An aspartate in a loop near the target's C-terminus offered a binder both a negative charge and an exposed stretch of backbone, beside a largely hydrophobic surface. The target was a PAS domain-containing protein from Kiloniella, possibly a single domain of it, and the starting design was a 79-residue helical minibinder.

Target sequence: MFDHWLSLPREGVLPLRSAFFPEKVPQILPSLIIYEMVAKDFIRFRLAGTAVRERMGFDPTGENYLNYVADERKEKASQSFFSVVQQPCGMRVVSNHGMSTGRKMFLEVFMLPLENDMSPNPIVLCQSNEIKPLGEEHFPDNARLENITIVRRDFIDIGAGVSDFKD

Starting binder sequence: MSEKQKRYQRKAKRLFELLEEMPEKGSISEEDLDEMEELLEEMEEEGDMDELEREFFRLFGRFVQMVKRFYEEKRKRNQ

Structure prediction before any mutation:
Amino acid sequence: MFDHWLSLPREGVLPLRSAFFPEKVPQILPSLIIYEMVAKDFIRFRLAGTAVRERMGFDPTGENYLNYVADERKEKASQSFFSVVQQPCGMRVVSNHGMSTGRKMFLEVFMLPLENDMSPNPIVLCQSNEIKPLGEEHFPDNARLENITIVRRDFIDIGAGVSDFKD
Amino acid sequence: MSEKQKRYQRKAKRLFELLEEMPEKGSISEEDLDEMEELLEEMEEEGDMDELEREFFRLFGRFVQMVKRFYEEKRKRNQ
């Protein structure tokens, strides 16, 4: 039951997203996140879809993504986001969300860079989906997101090559 | 659901399928970009989007155009 799930952290090639979702009709907008790259120490949630907000336990709009990253990892996390907008390139991230109840969730996040026509701050367009074991559903537990840990990053060539960013 | 809404939903589904292929391939092909562009134009004309959908697809359309410029520049350099 959890073999597929347990093989994700740290050791292997991430399961292809299609392996978890081939039978589901995708809902892009509920899983959407838009980040604004305000500064190296401020990556603002500009918008979060309804599934993202429900999963996090609050509406993160206006919050700094880096607030949920351990202090010693904030610089690397910021560098990875800036690699997306500066190369530019896409990025696929698998992350672990630690919740206030002790529950952990694995997320697959797909990130694409965009120019911002309303300000000089670039934006990152993301689709964020939970990786769940087959047949498992989360029970509502009023948990709130407390921390984000990166499991792996993979860059995607969108015509300008990929970043040589090293974690 | 109207026929217009059904066409919109089929196009949105196809766009998502193309989006899902990008991380698996590690890149995006020009053929997929052309299809994404056509889908986005047709979906915009359907006119049955809420505000969040419209903003997302407007931003995604700008992404597609940016990537097409990179491939066009690559093609010119390789000629």
């Amino acid at each position: 039951m959890f073999d597929h799930w347990l093989s994700l952290p740290r050791e292997g090639v991430l399961p292809l997203r299609s392996a978890f979702f081939p039978e589901k009709v995708p809902q892009i907008l509920p899983s959407l996140i838009i980040y604004e790259m305000v500064a190296k120490d401020f990556i603002r949630f500009r918008l979060a879809g309804t599934a993202v907000r429900e999963r996090m336990g609050f509406d993160p709009t206006g919050e700094n993504y880096l607030n949920y990253v351990a202090d010693e990892r904030k610089e690397k996390a910021s560098q990875s986001f800036f690699s997306v907008v500066q190369q530019p390139c896409g990025m696929r991230v698998v992350s672990n969300h630690g919740m206030s109840t002790g529950r952990k969730m694995f997320l697959e996040v797909f990130m694409l860079p965009l120019e911002n026509d309303m300000s000089p701050n670039p934006i990152v367009l993301c689709q964020s989906n939970e990786i769940k074991p087959l047949g498992e559903e989360h029970f509502p537990d009023n948990a709130r997101l407390e921390n984000i840990t990166i499991v792996r990053r993979d860059f995607i060539d969108i015509g300008a090559g990929v970043s040589d960013f090293k974690d | 659901m109207s026929e217009k809404q059904k066409r919109y939903q089929r196009k949105a589904k196809r766009l998502f399928e193309l989006l899902e292929e990008m991380p698996e391939k590690g890149s995006i092909s020009e053929e997929d970009l052309d299809e994404m562009e056509e889908l986005l134009e047709e979906m915009e004309e359907e006119g049955d989007m809420d505000e969040l959908e419209r903003e997302f697809f407007r931003l995604f359309g700008r992404f597609v155009q940016m990537v097409k410029r990179f491939y066009e520049e690559k093609r010119k350099r390789n000629q």

All structures and effects described here were computed, and none was confirmed by experiment. Each variant was compared with the parent sequence, the best design up to that point. Mutated residues always belong to the binder, and the residues they contact to the target.

The first variant combined Phe16Tyr in helix 1 with Val67Tyr and Tyr71His in helix 3. The original residues lay against Pro26 and Ile28, Ile158, and Gly159, respectively. Predicted affinity diminished, and the parent was kept. The variant could not be placed reliably, though a buried hydroxyl at position 16 or crowding at 67 may have contributed.

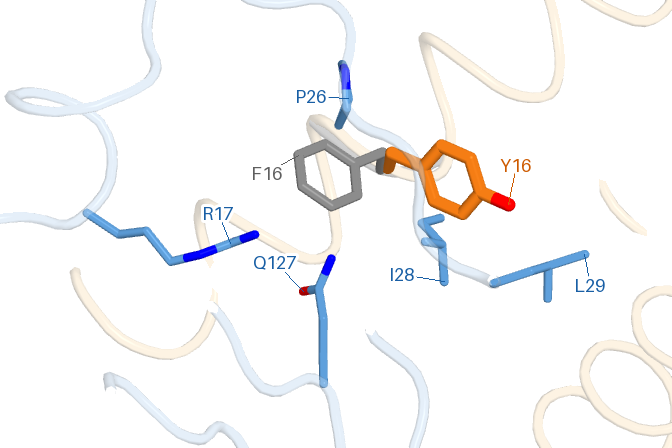
Phe16Tyr, overlaid on the parent's pose near target Pro26 and Ile28, with the old side chain gray, the new one orange and target residues blue. The close-ups each come from a single predicted structure, whose polar contacts are dashed; a bond that most other predictions lack is treated as absent in the text.

Glu20Gln, Phe60Val, Phe70Leu and Tyr71Thr came next. Glu20 formed a salt bridge with Arg17, Phe60 touched Leu112, Phe70 covered Pro88, Gly159 and Ala160, and Tyr71 met Gly159. With these mutations, affinity was expected to stay put, and the parent stood. Leu70 reached Pro88 and Ile158 while the other positions made little contact, suggesting that neither the salt bridge nor these rings were essential.

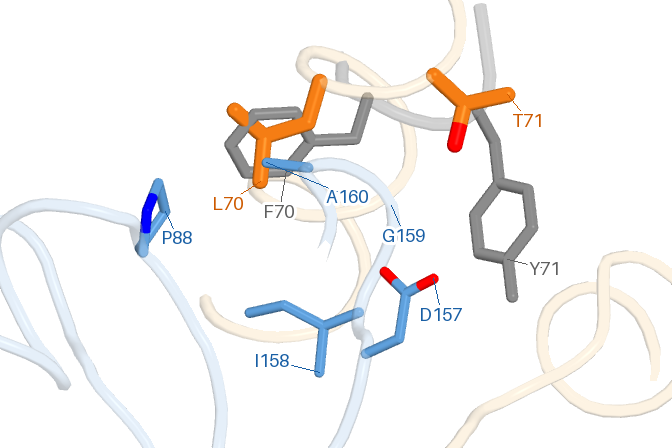
Phe70Leu and Tyr71Thr beside target Pro88, Ile158 and Gly159.

Leu52Met, Phe70His and Lys74Arg altered helix 3, where Leu52 rested on Leu29 and Leu47, Phe70 covered the Pro88 patch, and Lys74 grazed Asp157 and Gly159. The model had the target held more tightly, and this variant became the parent. Met52 moved to Trp5 and Leu8, His70 kept its predecessor's partners, and Arg74 paired with Asp157 while hydrogen-bonding to the Gly159 backbone. Binder Ile28 also gained Ile158. Arginine's branched, charged tip suits such a loop, but its contribution was not isolated.

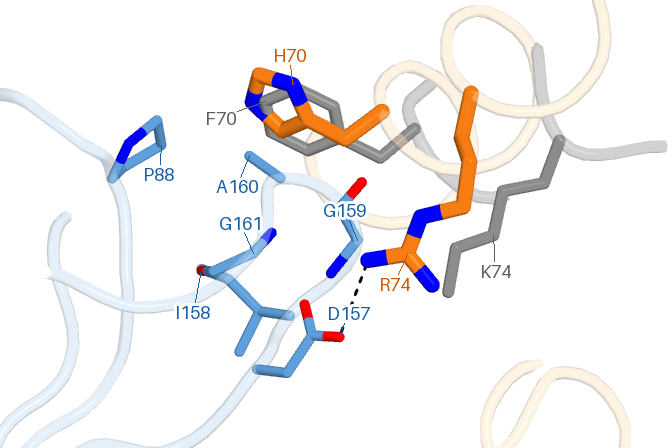
Phe70His and Lys74Arg beside target Pro88, Asp157 and Gly159.

Leu59Phe and Phe63Leu exchanged side chains in the middle of helix 3. Leu59 contacted Phe2, Trp5 and Leu114, and Phe63 lay across Leu112 and Ile158. Predicted affinity fell sharply, and the pair was discarded. No dependable binding geometry emerged. Since both replacements were hydrophobic, shape probably mattered here.

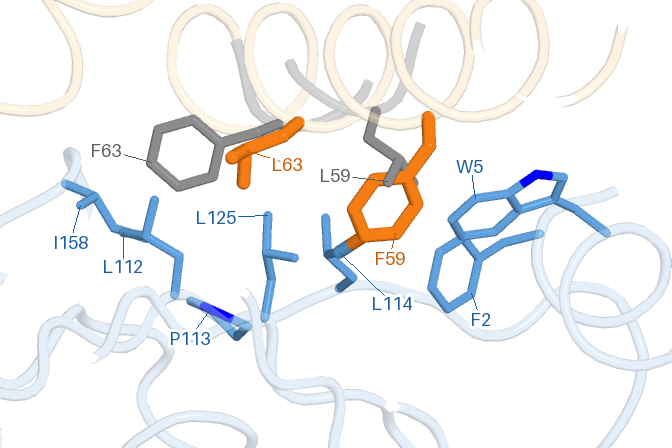
Leu59Phe and Phe63Leu among target Leu112, Leu114 and Ile158.

Asp50Leu, Glu51Ala and Glu55Gln removed acidic groups around the start of helix 3. Asp50 brushed Lys24, Glu51 hydrogen-bonded to His4, and Glu55 leaned on Trp5. With this set, affinity was expected to decrease, so the parent remained. The variant's position was uncertain, leaving lost polar contacts as only a possible cause.

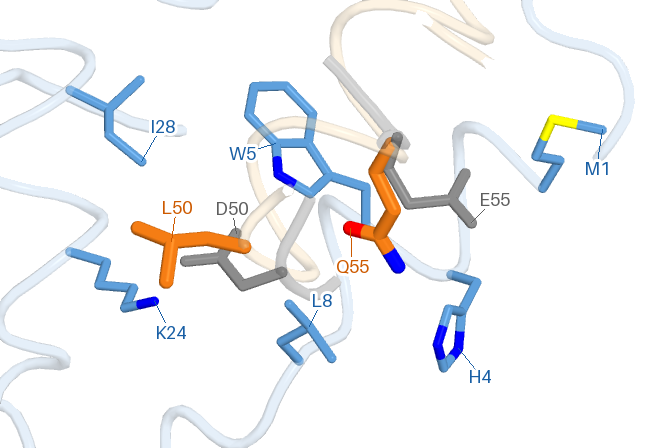
Asp50Leu and Glu55Gln, overlaid on the parent's pose near target Trp5 and Lys24.

Glu20Gln returned alongside Val67Ala. Glu20 by then had no stable partner, while Val67 touched Ile158. A tighter hold on the target was predicted, and both mutations were carried forward. Gln20 only skimmed Gln127, but Ala67 retained Ile158, and binder Met66 and Tyr71 gained Pro113 and Ile158, respectively. The smaller side chain may have let helix 3 settle closer.

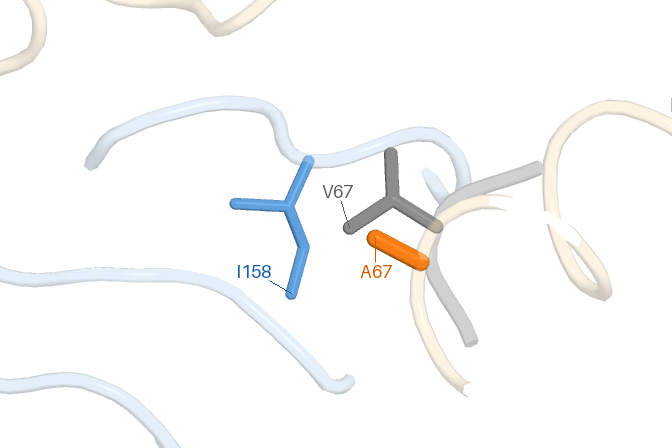
Val67Ala beside target Ile158.

Met22Tyr, Ile28Arg, Phe56Asn and Met66Ala followed. Met22 contacted Phe110 and Leu112, and binder Ile28 touched Ile158 while pairing its backbone with Asp157. Phe56 sat among Leu29, Leu32 and Leu125, and Met66 met Pro113 and Glu115. Computed affinity dropped steeply, and the set was rejected. No credible complex was obtained, plausibly because polar groups now faced hydrophobic surfaces.

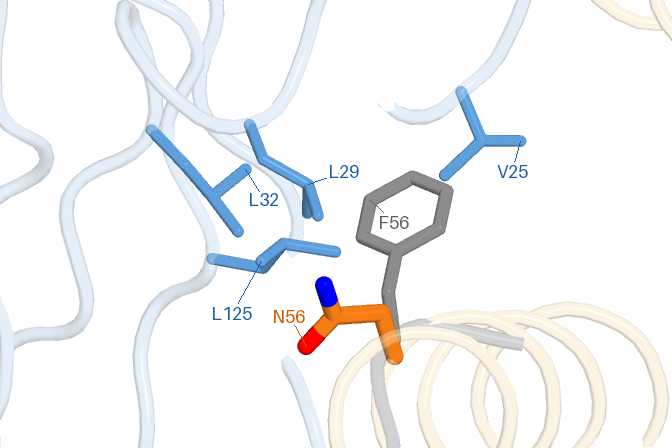
Phe56Asn, overlaid on the parent's pose among target Leu29, Leu32 and Leu125.

Another variant carried Phe16Leu, Ile28Leu, Glu53Asp and Arg74Lys. Phe16 lay on Val25 and target Ile28, Glu53 grazed Val25 and Leu29, and binder Ile28 and Arg74 engaged the Asp157 loop. Affinity was expected to decrease, and the parent was retained. Leu16 still reached target Ile28, and Leu28 kept the backbone bond, but Asp53 lost contact and Lys74 made no salt bridge. Both Leu28 and binder Ala67 lacked the Ile158 contact, so looser packing there may have contributed.

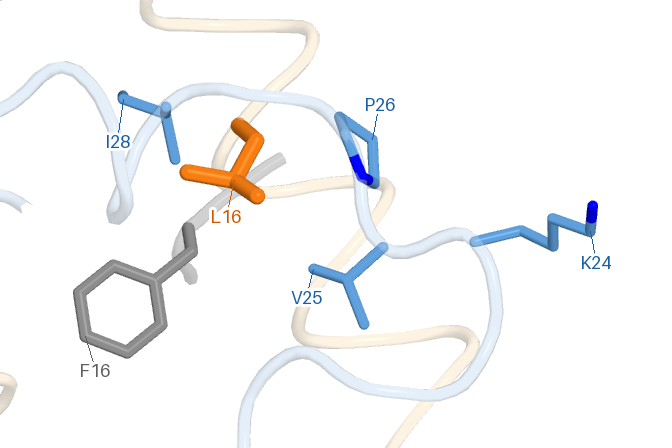
Phe16Leu near target Val25, Pro26 and Ile28.

Ser27His and Glu53Tyr changed a loop residue lying against Asp157 and a helix 3 residue near Val25 and Leu29. The target was predicted to be held about equally tightly, and neither mutation was adopted. His27 stayed on Asp157, while Tyr53 reached Leu16, Phe21 and Leu29. These added contacts did not explain the unchanged result.

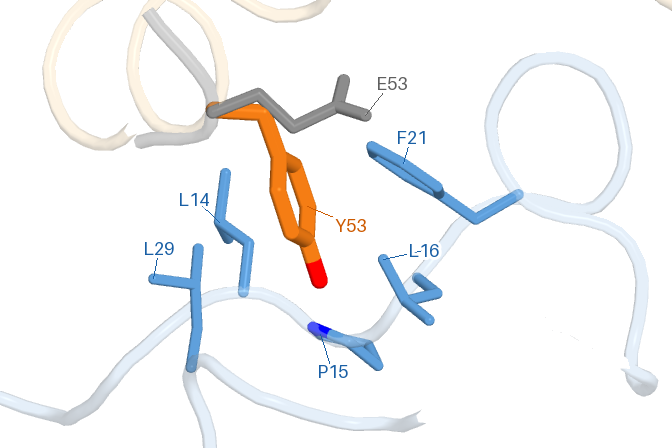
Glu53Tyr near target Leu16, Phe21 and Leu29, with the parent overlaid on the new pose.

Phe63Trp and His70Trp enlarged rings in helix 3. Phe63 touched Leu112, Pro113 and Ile158, and His70 touched Pro88, Gly159 and Ala160. Modelled affinity diminished, and the parent stood. Trp63 kept Leu112 and Ile158, and Trp70 spread onto Pro113 and Ile158, but binder Met66 and Ala67 lost those same partners. The bulky indoles may have displaced their neighbors.

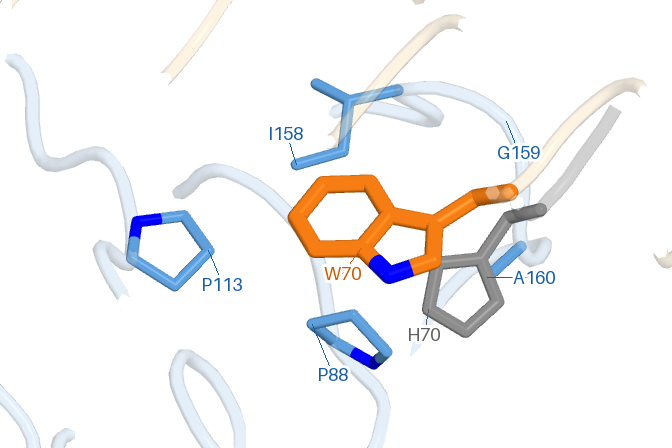
His70Trp among target Pro88, Pro113, Ile158 and Gly159.

Pro23Gln, Phe60Leu, Arg62Gln and Met66Leu were tested together. Pro23 rested on Arg92, Phe110 and Ile156, Phe60 skimmed Leu112 and Leu125, Arg62 formed a salt bridge with Asp117, and Met66 met Pro113 and Glu115. Affinity was expected to increase, and this variant became the parent. Gln23 hydrogen-bonded to Glu108 and Gln62 to Asp117, Leu60 remained marginal, and Leu66 nestled against Pro88, Pro113 and Leu114. The binder shifted, bringing helix 1 onto target Phe21. Better hydrophobic fit was a plausible cause, although no mutation could be credited alone.

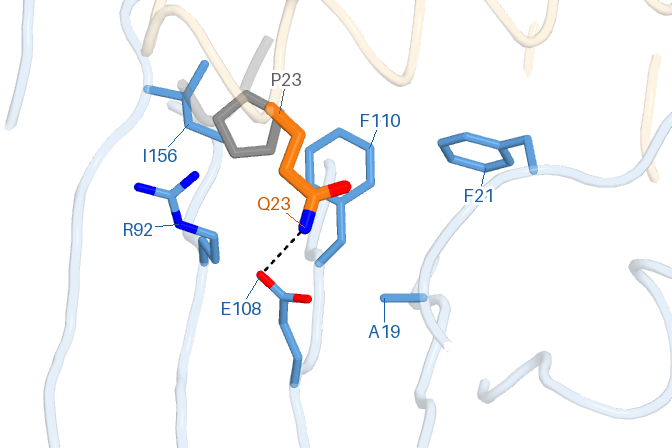
Pro23Gln beside target Arg92, Glu108 and Phe110.

Ala12Leu and Tyr71His acted at opposite ends of the interface, where Ala12 grazed Val25 and Tyr71 lay on Ile158 and Gly159. Predicted affinity was essentially retained, and the parent was unchanged. Leu12 settled on Val25 and His71 hydrogen-bonded to the Ile158 backbone. However, binder Tyr8 lost Val25 and Phe16 lost Phe21, so gains and losses may have cancelled.

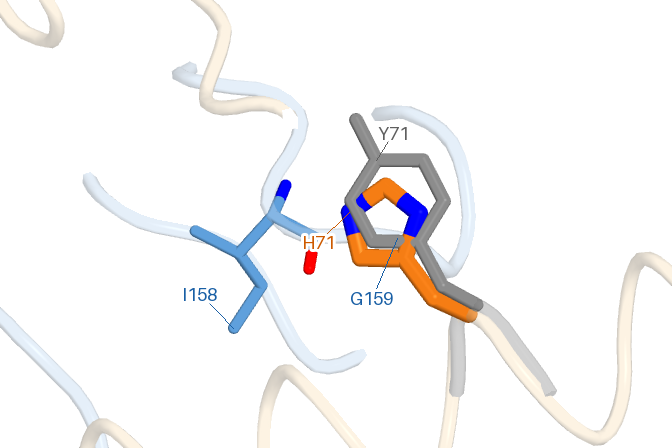
Tyr71His beside target Ile158 and Gly159.

The next variant comprised Gln23Tyr, Glu24Trp, Ile28Tyr and Leu60Val. Gln23 contacted Arg92, Glu108 and Phe110, binder Ile28 engaged Asp157 and Ile158, Glu24 had no regular partner, and Leu60 lightly touched Leu112 and Leu125. Affinity was expected to decrease greatly, and the set was dropped. Tyr23 and Tyr28 preserved the earlier interactions, Trp24 found no partner, and Val60 stayed marginal. The contacts did not account for the loss.

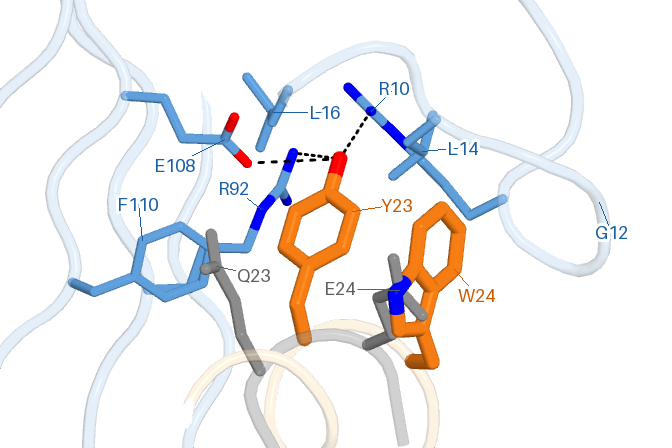
Gln23Tyr and Glu24Trp near target Arg92, Glu108 and Phe110.

Gln23Pro and Arg74Lys restored starting residues in place of a hydrogen bond to Glu108 and a salt bridge to Asp157. The predicted hold on the target was about as tight, and the parent was kept. Pro23 rested on Arg92, Phe110 and Ile156, while Lys74 merely brushed Gly159. Both polar links thus appeared dispensable here, perhaps because water competes for exposed groups or the proline's packing compensated.

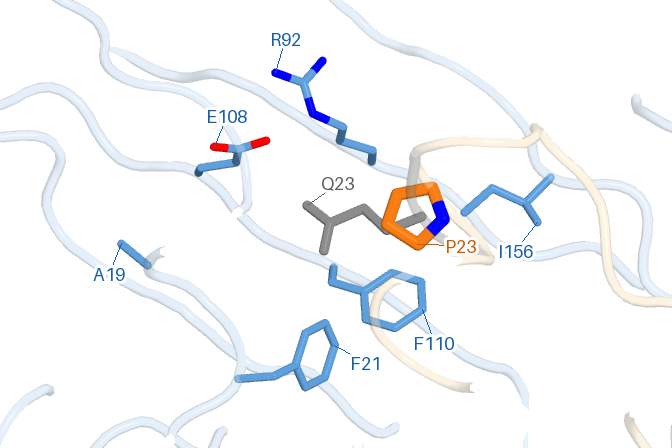
Gln23Pro beside target Arg92, Glu108, Phe110 and Ile156.

Ser29Thr, Glu53Asp and Leu59Ala were then combined. Ser29 had no consistent partner, Glu53 lay on Val25 and Pro26, and Leu59 contacted Leu114 and Leu125. Computed affinity diminished greatly, and the parent remained. Thr29 and Asp53 made no lasting contact, Ala59 scarcely reached the leucines, and the binder shifted, with helix 1 losing contacts to Phe21 and Val25. The shortened side chains probably left gaps.

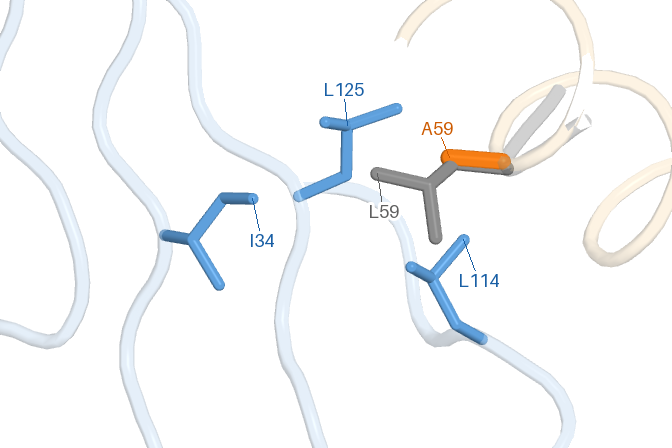
Leu59Ala near target Ile34, Leu114 and Leu125.

Leu19Ile, Met52Phe and Arg74Asn replaced residues that respectively touched Phe21, grazed Leu29 and Leu47, and paired with Asp157. Affinity was expected to decrease markedly, and the variant was set aside. Phe52 met Leu29 and Asn74 hydrogen-bonded to the Gly159 backbone, but Ile19 only skimmed Phe110, and other helix 1 residues lost Phe21, Val25 and Arg92. Since the salt bridge had appeared dispensable, disturbed helix 1 packing was the likelier explanation.

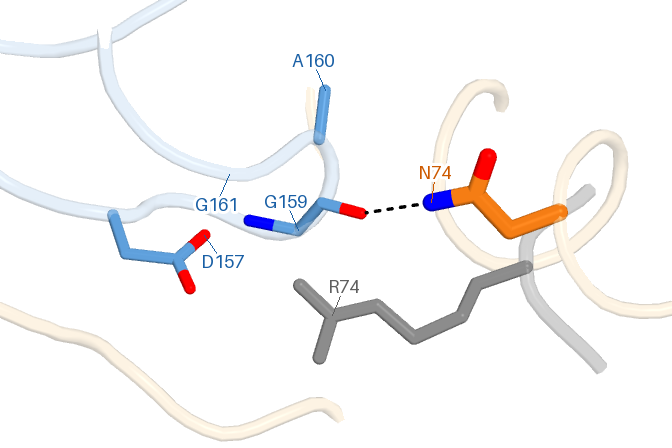
Arg74Asn near target Asp157 and Gly159.

The best design overall carried Glu20Gln, Pro23Gln, Leu52Met, Phe60Leu, Arg62Gln, Met66Leu, Val67Ala, Phe70His and Lys74Arg. Its interface was modelled with confidence, and its predicted affinity was far above that of the starting design.

Final binder sequence: MSEKQKRYQRKAKRLFELLQEMQEKGSISEEDLDEMEELLEEMEEEGDMDEMEREFFRLLGQFVQLAKRHYEERRKRNQ

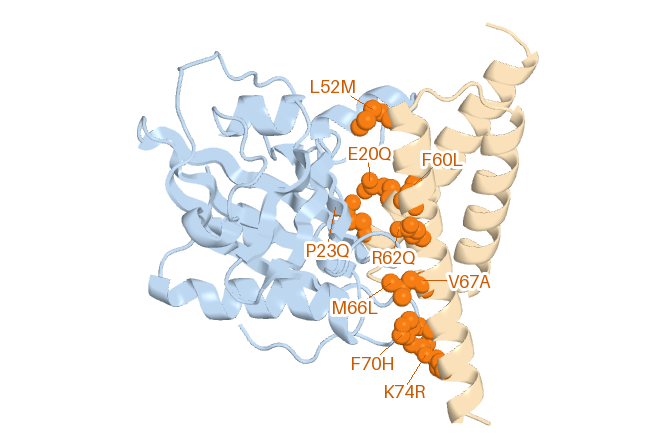
The final complex, with the target pale blue, the binder pale orange and side chains that differ from the start as orange spheres.

The predictions favored closely fitted hydrophobic side chains, although mutations were always tested in groups. On helix 3, these were Phe56 against target Ile28, Leu29 and Leu32, Leu59 against Leu114 and Leu125, Phe63 against Leu112 and Ile158, Leu66 against Pro88 and Pro113, and a small Ala67 beside Ile158. On helix 1, Phe16 and Leu19 covered target Phe21, and Met22 covered Phe110. Binder Gly26 and Ile28 paired with the Asp157 backbone, while the isoleucine side chain met Ile158. Peripheral polar contacts from binder positions 23 and 74 were more negotiable. The predictions argued against polar groups in the hydrophobic center, resizing position 59 in either direction, crowding the Ile158 region with large aromatics, and changes that pulled helix 1 away from target Phe21.